Student: The target is a methyltransferase from Burkholderiales.

Target sequence: MNVLITNDVHSVLDLGCGDGELLIRLTQHPAFERLFGIDISPVSIAQARDVLHQVCDARETQIELEVASFTASDGRLKGFDAAVLLETLEHIELSNLHLVESAVFGCYRPLNVIITTPNQEYNVLHGMRSCALRHPDHRFEWDRQTFQAWSCGVADRNGYTASFEDIGPVHETLGASTQMAIFKRWKN

Starting minibinder: RRRRRRRRRRRRRLRALFRRLLAELERFDPKDERFEKYARIIFVFLAIFGDDDARREFRRALRRR

Here is the predicted structure of the unmutated complex.
């Protein structure tokens, strides 16, 4: 194990938190002091509030939920140890991805950013035609080369490093169904 | 010394939580839409904590399915 890598994370942004499934799992670990979830869907945020109200220990973890977009600068979202974009990037119009970069990597600047998104190359193993998308709400799905090039560009411009992992069973030439980028901040 | 002991306790608690999450996942049929959703959540969780051994263990468990 690399003893120089310490993820002493006590605060997490869940950017596109949906109905709170990641947030509820995060509440199960006592080290988290602050959780903040945002989603553009008022219905999803209402569901997340219901779920988290049932399980939250208010004395141990501060949890905030808002209807908002991670394409906007917001000073309240600065200073978090980690931000997660779990299957949310592909819902942003390509012409607006620069706003995601500015907001998340330029304004919020968490110490760690974790992004997961579909791997377009794997779609053939789901029985899909090459031009099809997995959901009608997706604006794009990227092959690994495109996602990695975008991620490395974002990291270089904003003082982060990026590394990549496959999520799910790995096909020898197509990768996995989901791809993940892990960004670590090195520049203040 | 105090910092090292805190890290060991944190890692034991994390490993216990990871095993509970893995057990939840294993109750789902791999073809269920929820299976992949929960697998992503677990993998992101482990990425947050930077526990490379747990991530490798989880990846191996997924290959068996």
């Amino acid at each position: 194990m690399n003893v120089l890598i310490t993820n002493d994370v006590h605060s997490v942004l869940d950017l596109g938190c949906g109905d709170g499934e990641l947030l509820i799992r995060l509440t199960q670990h006592p080290a988290f002091e602050r959780l903040f979830g945002i989603d553009i869907s008022p219905v999803s945020i209402a569901q997340a509030r219901d779920v988290l109200h049932q399980v939250c220990d208010a004395r141990e973890t501060q949890i905030e939920l808002e209807v908002a977009s991670f394409t906007a600068s917001d000073g309240r979202l600065k200073g978090f140890d980690a931000a997660v974009l779990l299957e949310t990037l592909e819902h942003i119009e390509l012409s607006n991805l620069h706003l995601v970069e500015s907001a998340v990597f330029g304004c919020y600047r968490p110490l760690n950013v974790i992004i997961t998104t579909p791997n377009q190359e794997y779609n053939v193993l789901h029985g899909m035609r090459s031009c099809a998308l997995r959901h009608p709400d997706h604006r794009f799905e990227w092959d690994r080369q495109t996602f990695q090039a975008w991620s490395c560009g974002v990291a270089d411009r904003n003082g982060y490093t990026a590394s990549f992992e496959d999520i799910g069973p790995v096909h020898e030439t197509l990768g996995a169904s989901t791809q993940m980028a892990i960004f670590k901040r090195w520049k203040n | 010394r105090r910092r090292r002991r805190r890290r060991r306790r944190r890692r034991r608690r994390l490993r216990a939580l990871f095993r509970r999450l893995l057990a939840e996942l294993e109750r789902f049929d791999p073809k269920d839409e929820r299976f992949e959703k929960y697998a992503r959540i677990i993998f992101v969780f482990l990425a947050i904590f930077g526990d490379d051994d747990a991530r490798r263990e989880f990846r191996r468990a997924l290959r068996r399915r």

Every structure and binding outcome discussed here is a computational prediction, not a measurement.

What does R9K, in the binder's first helix, do?

Tutor: Predicted affinity stays about level. Neither arginine nor lysine makes a lasting contact with the target here, and the positive charge is preserved. The starting sequence remains the working design.

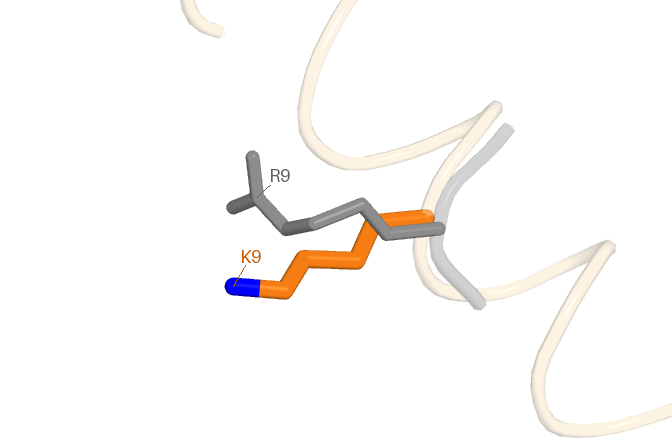
R9K, with the old side chain gray and the new one orange; target residues, blue in these close-ups, are too distant to appear here. Dashes in these pictures mark polar contacts in a single prediction; the text follows the consensus of the predictions, so the two can differ.

Student: What about E36L/R40H, in the second helix?

Tutor: Predicted affinity falls, so the pair is dropped. Binder Arg40 formed a salt bridge with target Glu87 and a hydrogen bond to target Thr178, while binder Glu36 only grazed the target's His126 and Ser177. The candidate cannot be placed reliably on the target, so its new contacts are unknown and neither mutation can be singled out.

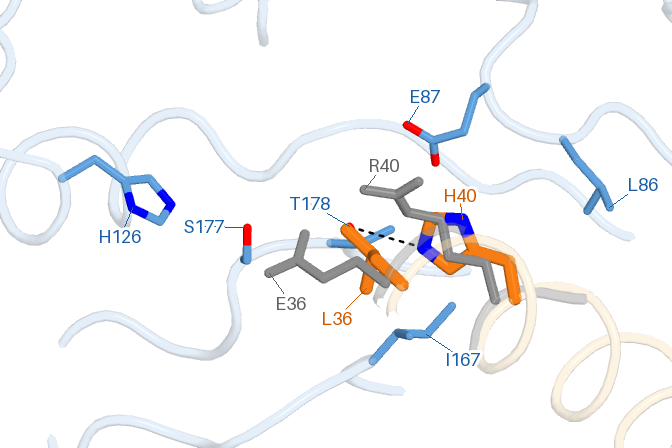
E36L/R40H, with target Leu86, Glu87, His126, Ile167, Ser177 and Thr178.

Student: How does F45Y/R59N fare, in the second and third helices?

Tutor: It lowers predicted affinity and is set aside. Binder Phe45 rested against target Leu26, and binder Arg59 paired with target Glu165; neither replacement holds a contact. An added hydroxyl may suit that nonpolar spot poorly, and asparagine cannot form the salt bridge, so either could be responsible.

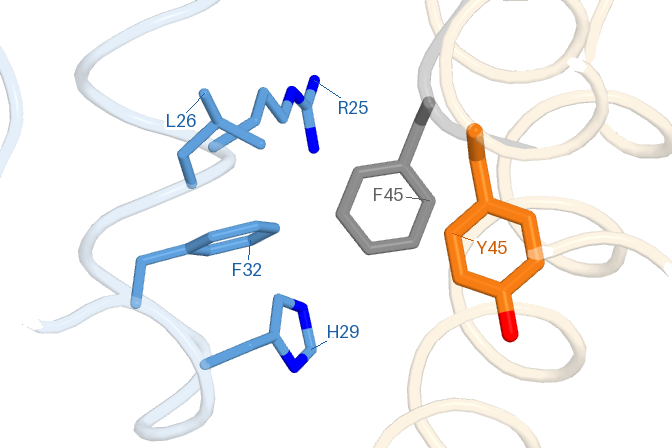
F45Y, with target Arg25, Leu26, His29 and Phe32.

Student: And K31E, in the loop after the first helix?

Tutor: Predicted affinity is essentially unchanged, and the working design stays. Neither side chain engages the target, which probably explains why reversing the charge matters so little.

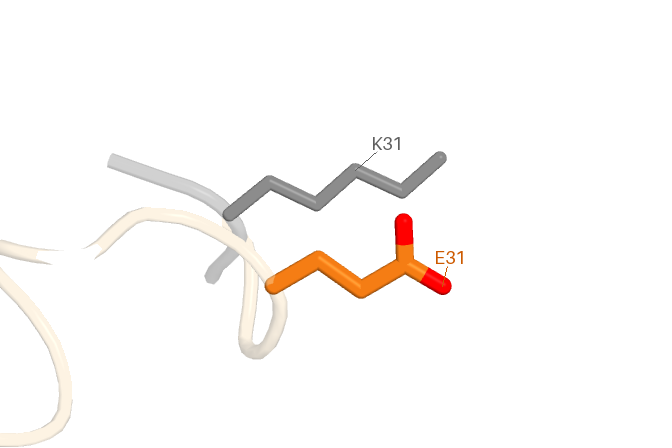
K31E, with no target residue near enough to draw.

Student: What happens with L14I/R40H, across the first two helices?

Tutor: Predicted affinity falls, and neither is kept. Binder Ile14 touches target His29 as leucine did. Binder His40 keeps the hydrogen bond to target Thr178 and lies against the target's Leu86, Glu87 and Ile167, but the Glu87 salt bridge is gone. Binder Phe45 also leaves target Leu26. Both candidates containing R40H lose ground, which suggests that arginine suits this site better, though neither tests it alone.

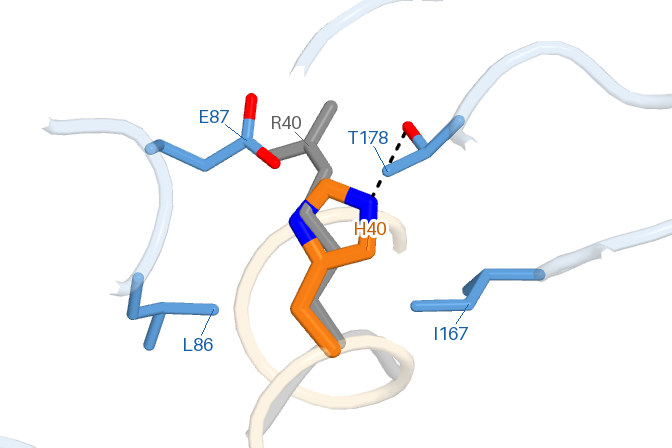
R40H, with target Leu86, Glu87, Ile167 and Thr178.

Student: F45H/F49Y changes two rings in the second helix. What follows?

Tutor: Predicted affinity holds steady, so the working design stands. Binder His45 retains the contact with target Leu26. Binder Tyr49 loses phenylalanine's contact with target Phe32 but stays against target His29 and adds a hydrogen bond to it, while binder Ile48 picks up target Val12. The gains and losses may cancel.

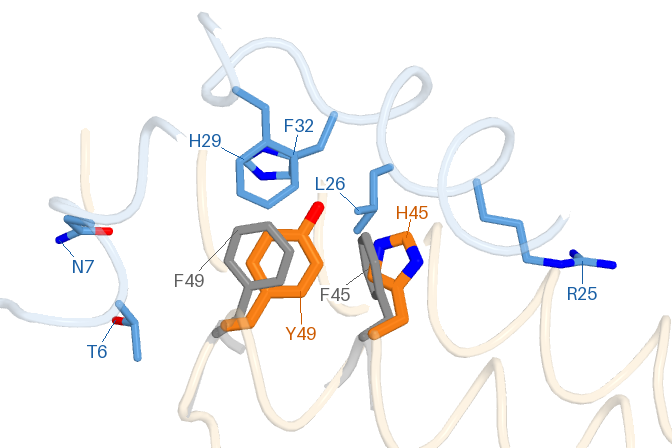
F45H/F49Y, with target Thr6, Asn7, Arg25, Leu26, His29 and Phe32.

Student: What about R7N/A47M, in the first and second helices?

Tutor: Predicted affinity drops, and the pair is discarded. Binder position 7 loses only a glancing touch with target Thr6. Binder Ala47 sat against the target's Ile114, Met180 and Ile182, its backbone hydrogen-bonded to target Asn7. Methionine loses Ile114 and that bond and reaches target Glu165, whose salt bridge with binder Arg55 disappears. It may be too long for this site.

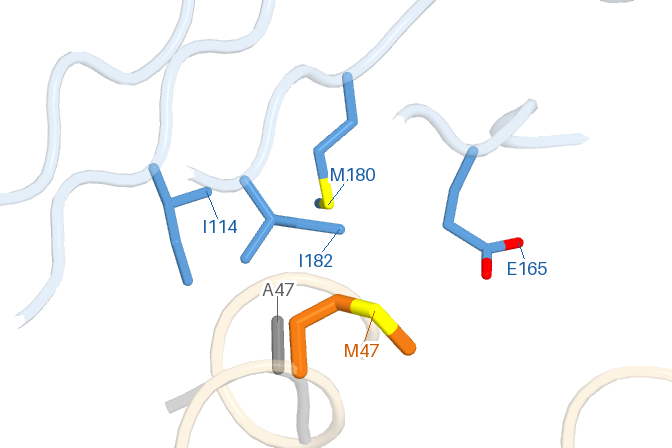
A47M, with target Ile114, Glu165, Met180 and Ile182.

Student: And F43L/R55D, in the second and third helices?

Tutor: Predicted affinity falls sharply, so neither stays. Binder Phe43 covered the target's Ile167 and Met180, and binder Arg55 paired with target Glu165. No dependable binding arrangement emerges for this candidate. Plausibly leucine covers less nonpolar surface and aspartate repels the glutamate, but there are no new contacts to confirm either idea.

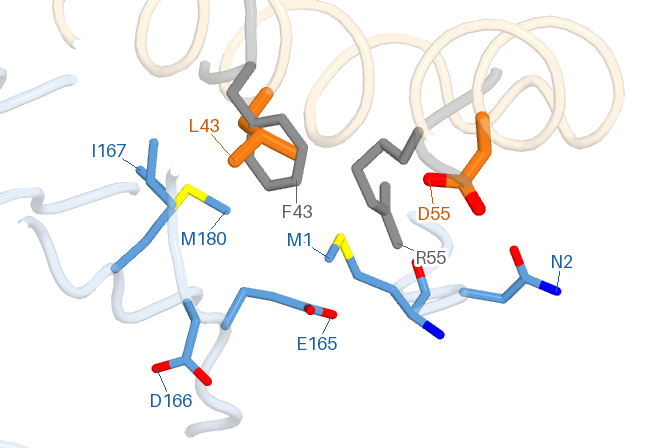
F43L/R55D, with target Met1, Asn2, Glu165, Asp166, Ile167 and Met180.

Student: How does E24W/G50L turn out?

Tutor: It reduces predicted affinity and is left behind. Binder Glu24, in the first helix, made a salt bridge with target Arg25, which tryptophan cannot do. Binder Gly50, in the loop after the second helix, skimmed target Asn7, and leucine might crowd that turn. Both explanations are tentative because the new complex is too uncertain to read.

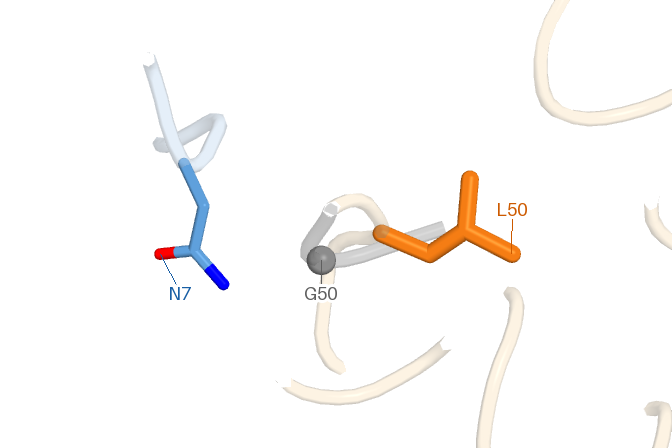
G50L, with target Asn7.

Student: What comes of R9K/K37R?

Tutor: There is no real shift in predicted affinity, and the working design is unchanged. Binder position 9 still makes no stable contact. In the second helix, binder Arg37 reproduces lysine's salt bridge with target Glu21, so either positive side chain seems to serve.

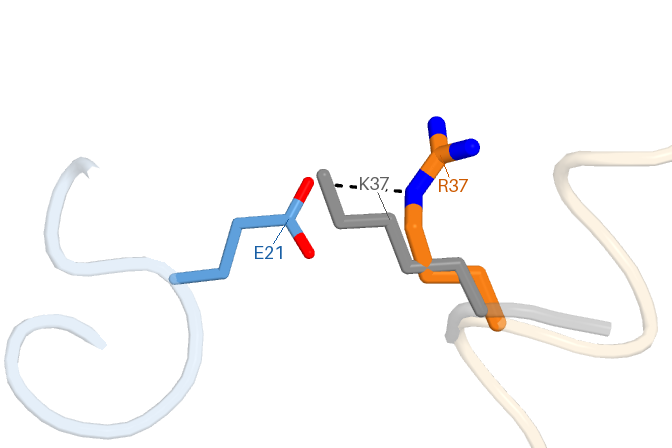
K37R, with target Glu21.

Student: And L62Q, in the third helix?

Tutor: Predicted affinity is about the same, so leucine stays. Glutamine lies against target Gly168 just as leucine did, suggesting that this contact does not require a hydrophobic side chain.

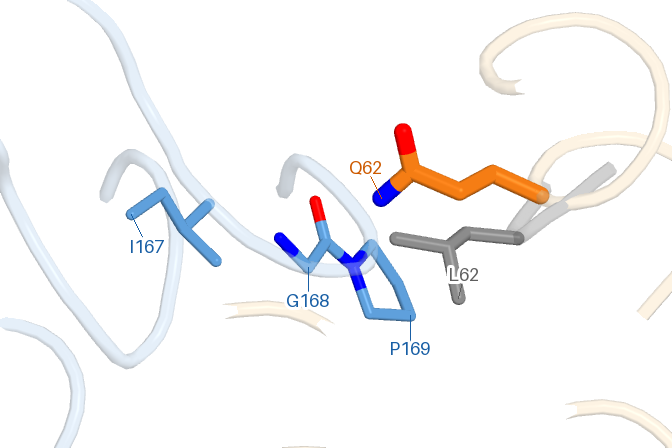
L62Q, with target Ile167, Gly168 and Pro169.

Student: What does F43I/L62F do?

Tutor: It brings a large fall in predicted affinity and is rejected. Binder Phe43 met the target's Ile167 and Met180, and binder Leu62 met target Gly168, but the replacements cannot be located with any certainty. Both candidates that trade the ring at binder position 43 for an aliphatic side chain fare very badly. That points to the ring, although each carries a second mutation.

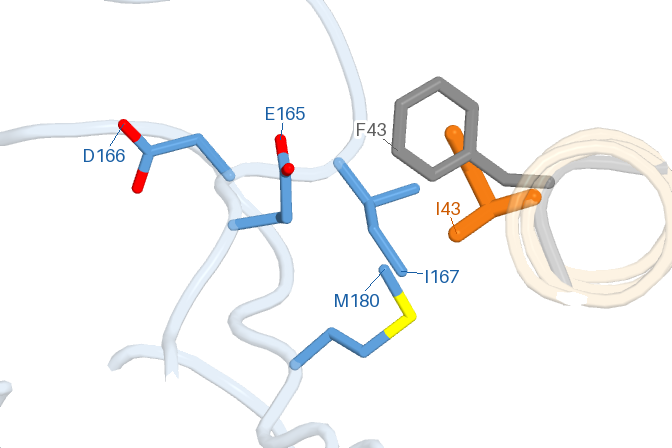
F43I, with target Glu165, Asp166, Ile167 and Met180.

Student: What about E36Q, in the second helix?

Tutor: Predicted affinity rises, and this becomes the working design. Binder Glu36 brushed the target's His126 and Ser177; glutamine lightly touches the target's Ile167, Gly168, Pro169, Ser177 and Thr178. Binder Phe35 gains a contact with target Pro169, while binder Leu17 loses target Gln28. Removing the charge while keeping a polar side chain may let this part of the helix settle against the target.

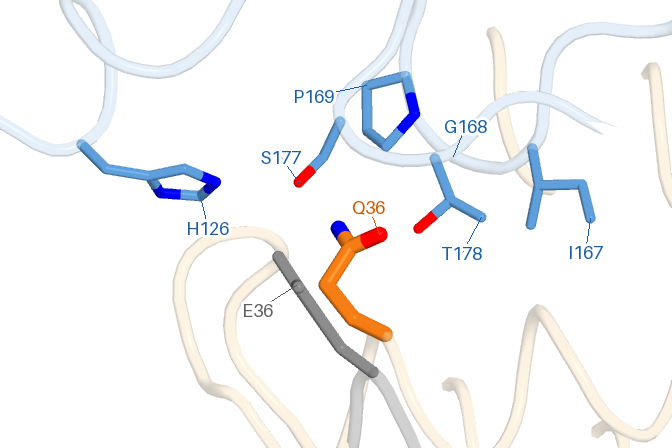
E36Q, with target His126, Ile167, Gly168, Pro169, Ser177 and Thr178.

Student: On that background, how does R13E/F49V fare?

Tutor: It raises predicted affinity, and both mutations are carried forward. In the first helix, binder Arg13 leaned on target Pro30, whereas glutamate contacts target His29 and hydrogen-bonds to it. Binder Phe49 lay against the target's His29 and Phe32, but valine only just reaches Phe32.

The smaller residue may make room for the first helix, since binder Leu14 now meets target Phe32 and binder Leu17 regains target Gln28. Binder Tyr38 also adds a hydrogen bond to target Arg25. The improvement comes even though binder Arg40 loses its salt bridge with target Glu87 and binder Phe35 leaves target Pro169.

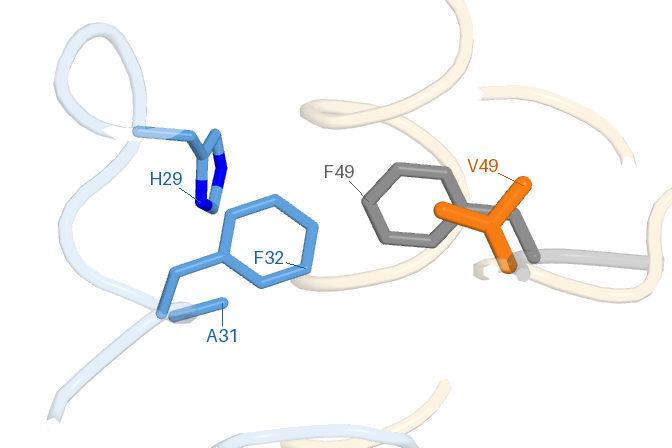
F49V, with target His29, Ala31 and Phe32.

Student: And R10M/R55Q, in the first and third helices?

Tutor: Predicted affinity goes up, so both join the working design. Binder Met10 keeps arginine's contact with target Ala31 but gives up a salt bridge with target Asp8 and a hydrogen bond to the backbone of target Val9. Binder Gln55 loses the salt bridge with target Glu165, merely brushing it and target Met180.

Meanwhile, the backbones of binder Ala47 and Ile48 recover the hydrogen bonds to target Asn7 seen at the start, and binder Val44 gains target Leu86. Better seating of the second helix may outweigh the lost charge pairs, though the credit cannot be divided between the mutations.

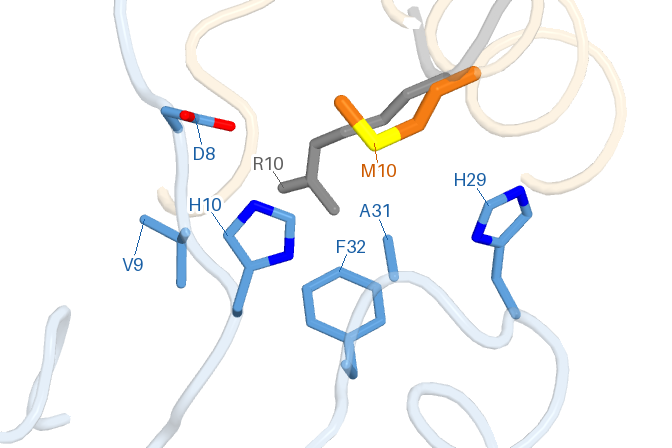
R10M, with target Asp8, Val9, His10, His29, Ala31 and Phe32.

Student: What happens with L62Q/R65Q, near the binder's C-terminus?

Tutor: Predicted affinity falls steeply, and the pair is not adopted. Binder Leu62 has no persistent contact in the working design, while glutamine reaches target Gly168; binder position 65 has none before or after. Farther away, binder Glu13 loses target His29 and binder Leu14 loses target Phe32, although other contacts form. The local contacts do not explain so large a fall, and L62Q alone was neutral in the starting design.

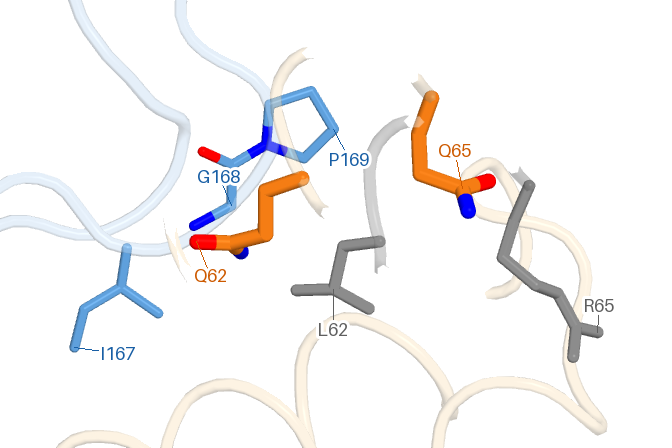
L62Q/R65Q, with target Ile167, Gly168 and Pro169.

Student: How about L14S/A47V, in the first and second helices?

Tutor: Predicted affinity hardly moves, so the working design is retained. Binder Ser14 exchanges leucine's packing against the target's His29 and Phe32 for hydrogen bonds to His29, while binder Glu13 loses its own bond to that histidine. Binder Val47 keeps all of alanine's contacts, so a modest increase in size appears to fit.

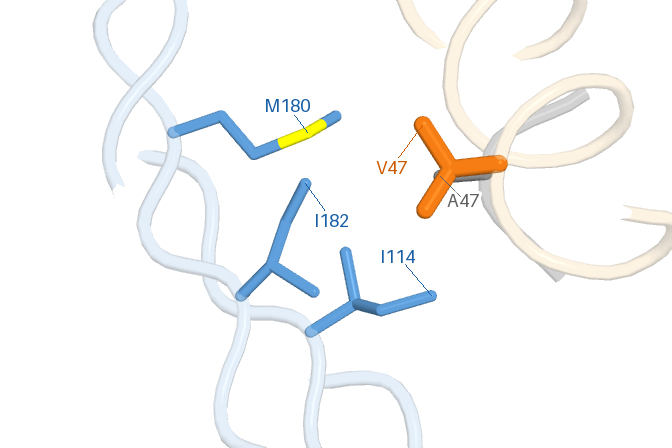
A47V, with target Ile114, Met180 and Ile182.

Student: Which design comes out best overall?

Tutor: The one carrying R10M/R13E/E36Q/F49V/R55Q. Its predicted affinity is far above that of the start, and its interface is modelled with confidence.

Final sequence: RRRRRRRRRMRRELRALFRRLLAELERFDPKDERFQKYARIIFVFLAIVGDDDAQREFRRALRRR

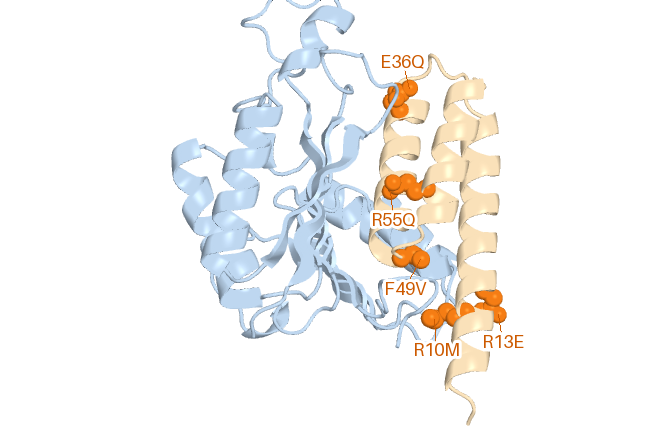
The whole final complex, with the target pale blue, the binder pale orange and the side chains that differ from the start as orange spheres.

Student: So what does this target want from a binder?

Tutor: The predictions favor a hydrophobic face on the binder's second helix. Binder Val44, Ala47 and Ile48 gather around target Ile114, binder Phe45 meets the target's Leu26 and Phe32, and binder Phe43 covers target Ile167. Backbone hydrogen bonds to target Asn7 accompany this packing. On the same helix, the predictions favor glutamine over glutamate at 36, and appear to prefer arginine at 40, phenylalanine at 43 and a small residue at 47.

Around that core, binder Glu13 hydrogen-bonds to target His29, binder Tyr38 does so to target Arg25, and binder Arg59 pairs with target Glu165. In the binder, glutamate at 13 is favored together with valine at 49, and methionine at 10 together with glutamine at 55. Both pairs improve predicted affinity while shedding salt bridges, so overall fit seems to matter more than keeping every charge pair.

The predictions argue most strongly against leucine or isoleucine at binder position 43 and against L62Q/R65Q. They also discourage R40H, A47M, F45Y/R59N and E24W/G50L, with the caution that all of these warnings come from paired mutations.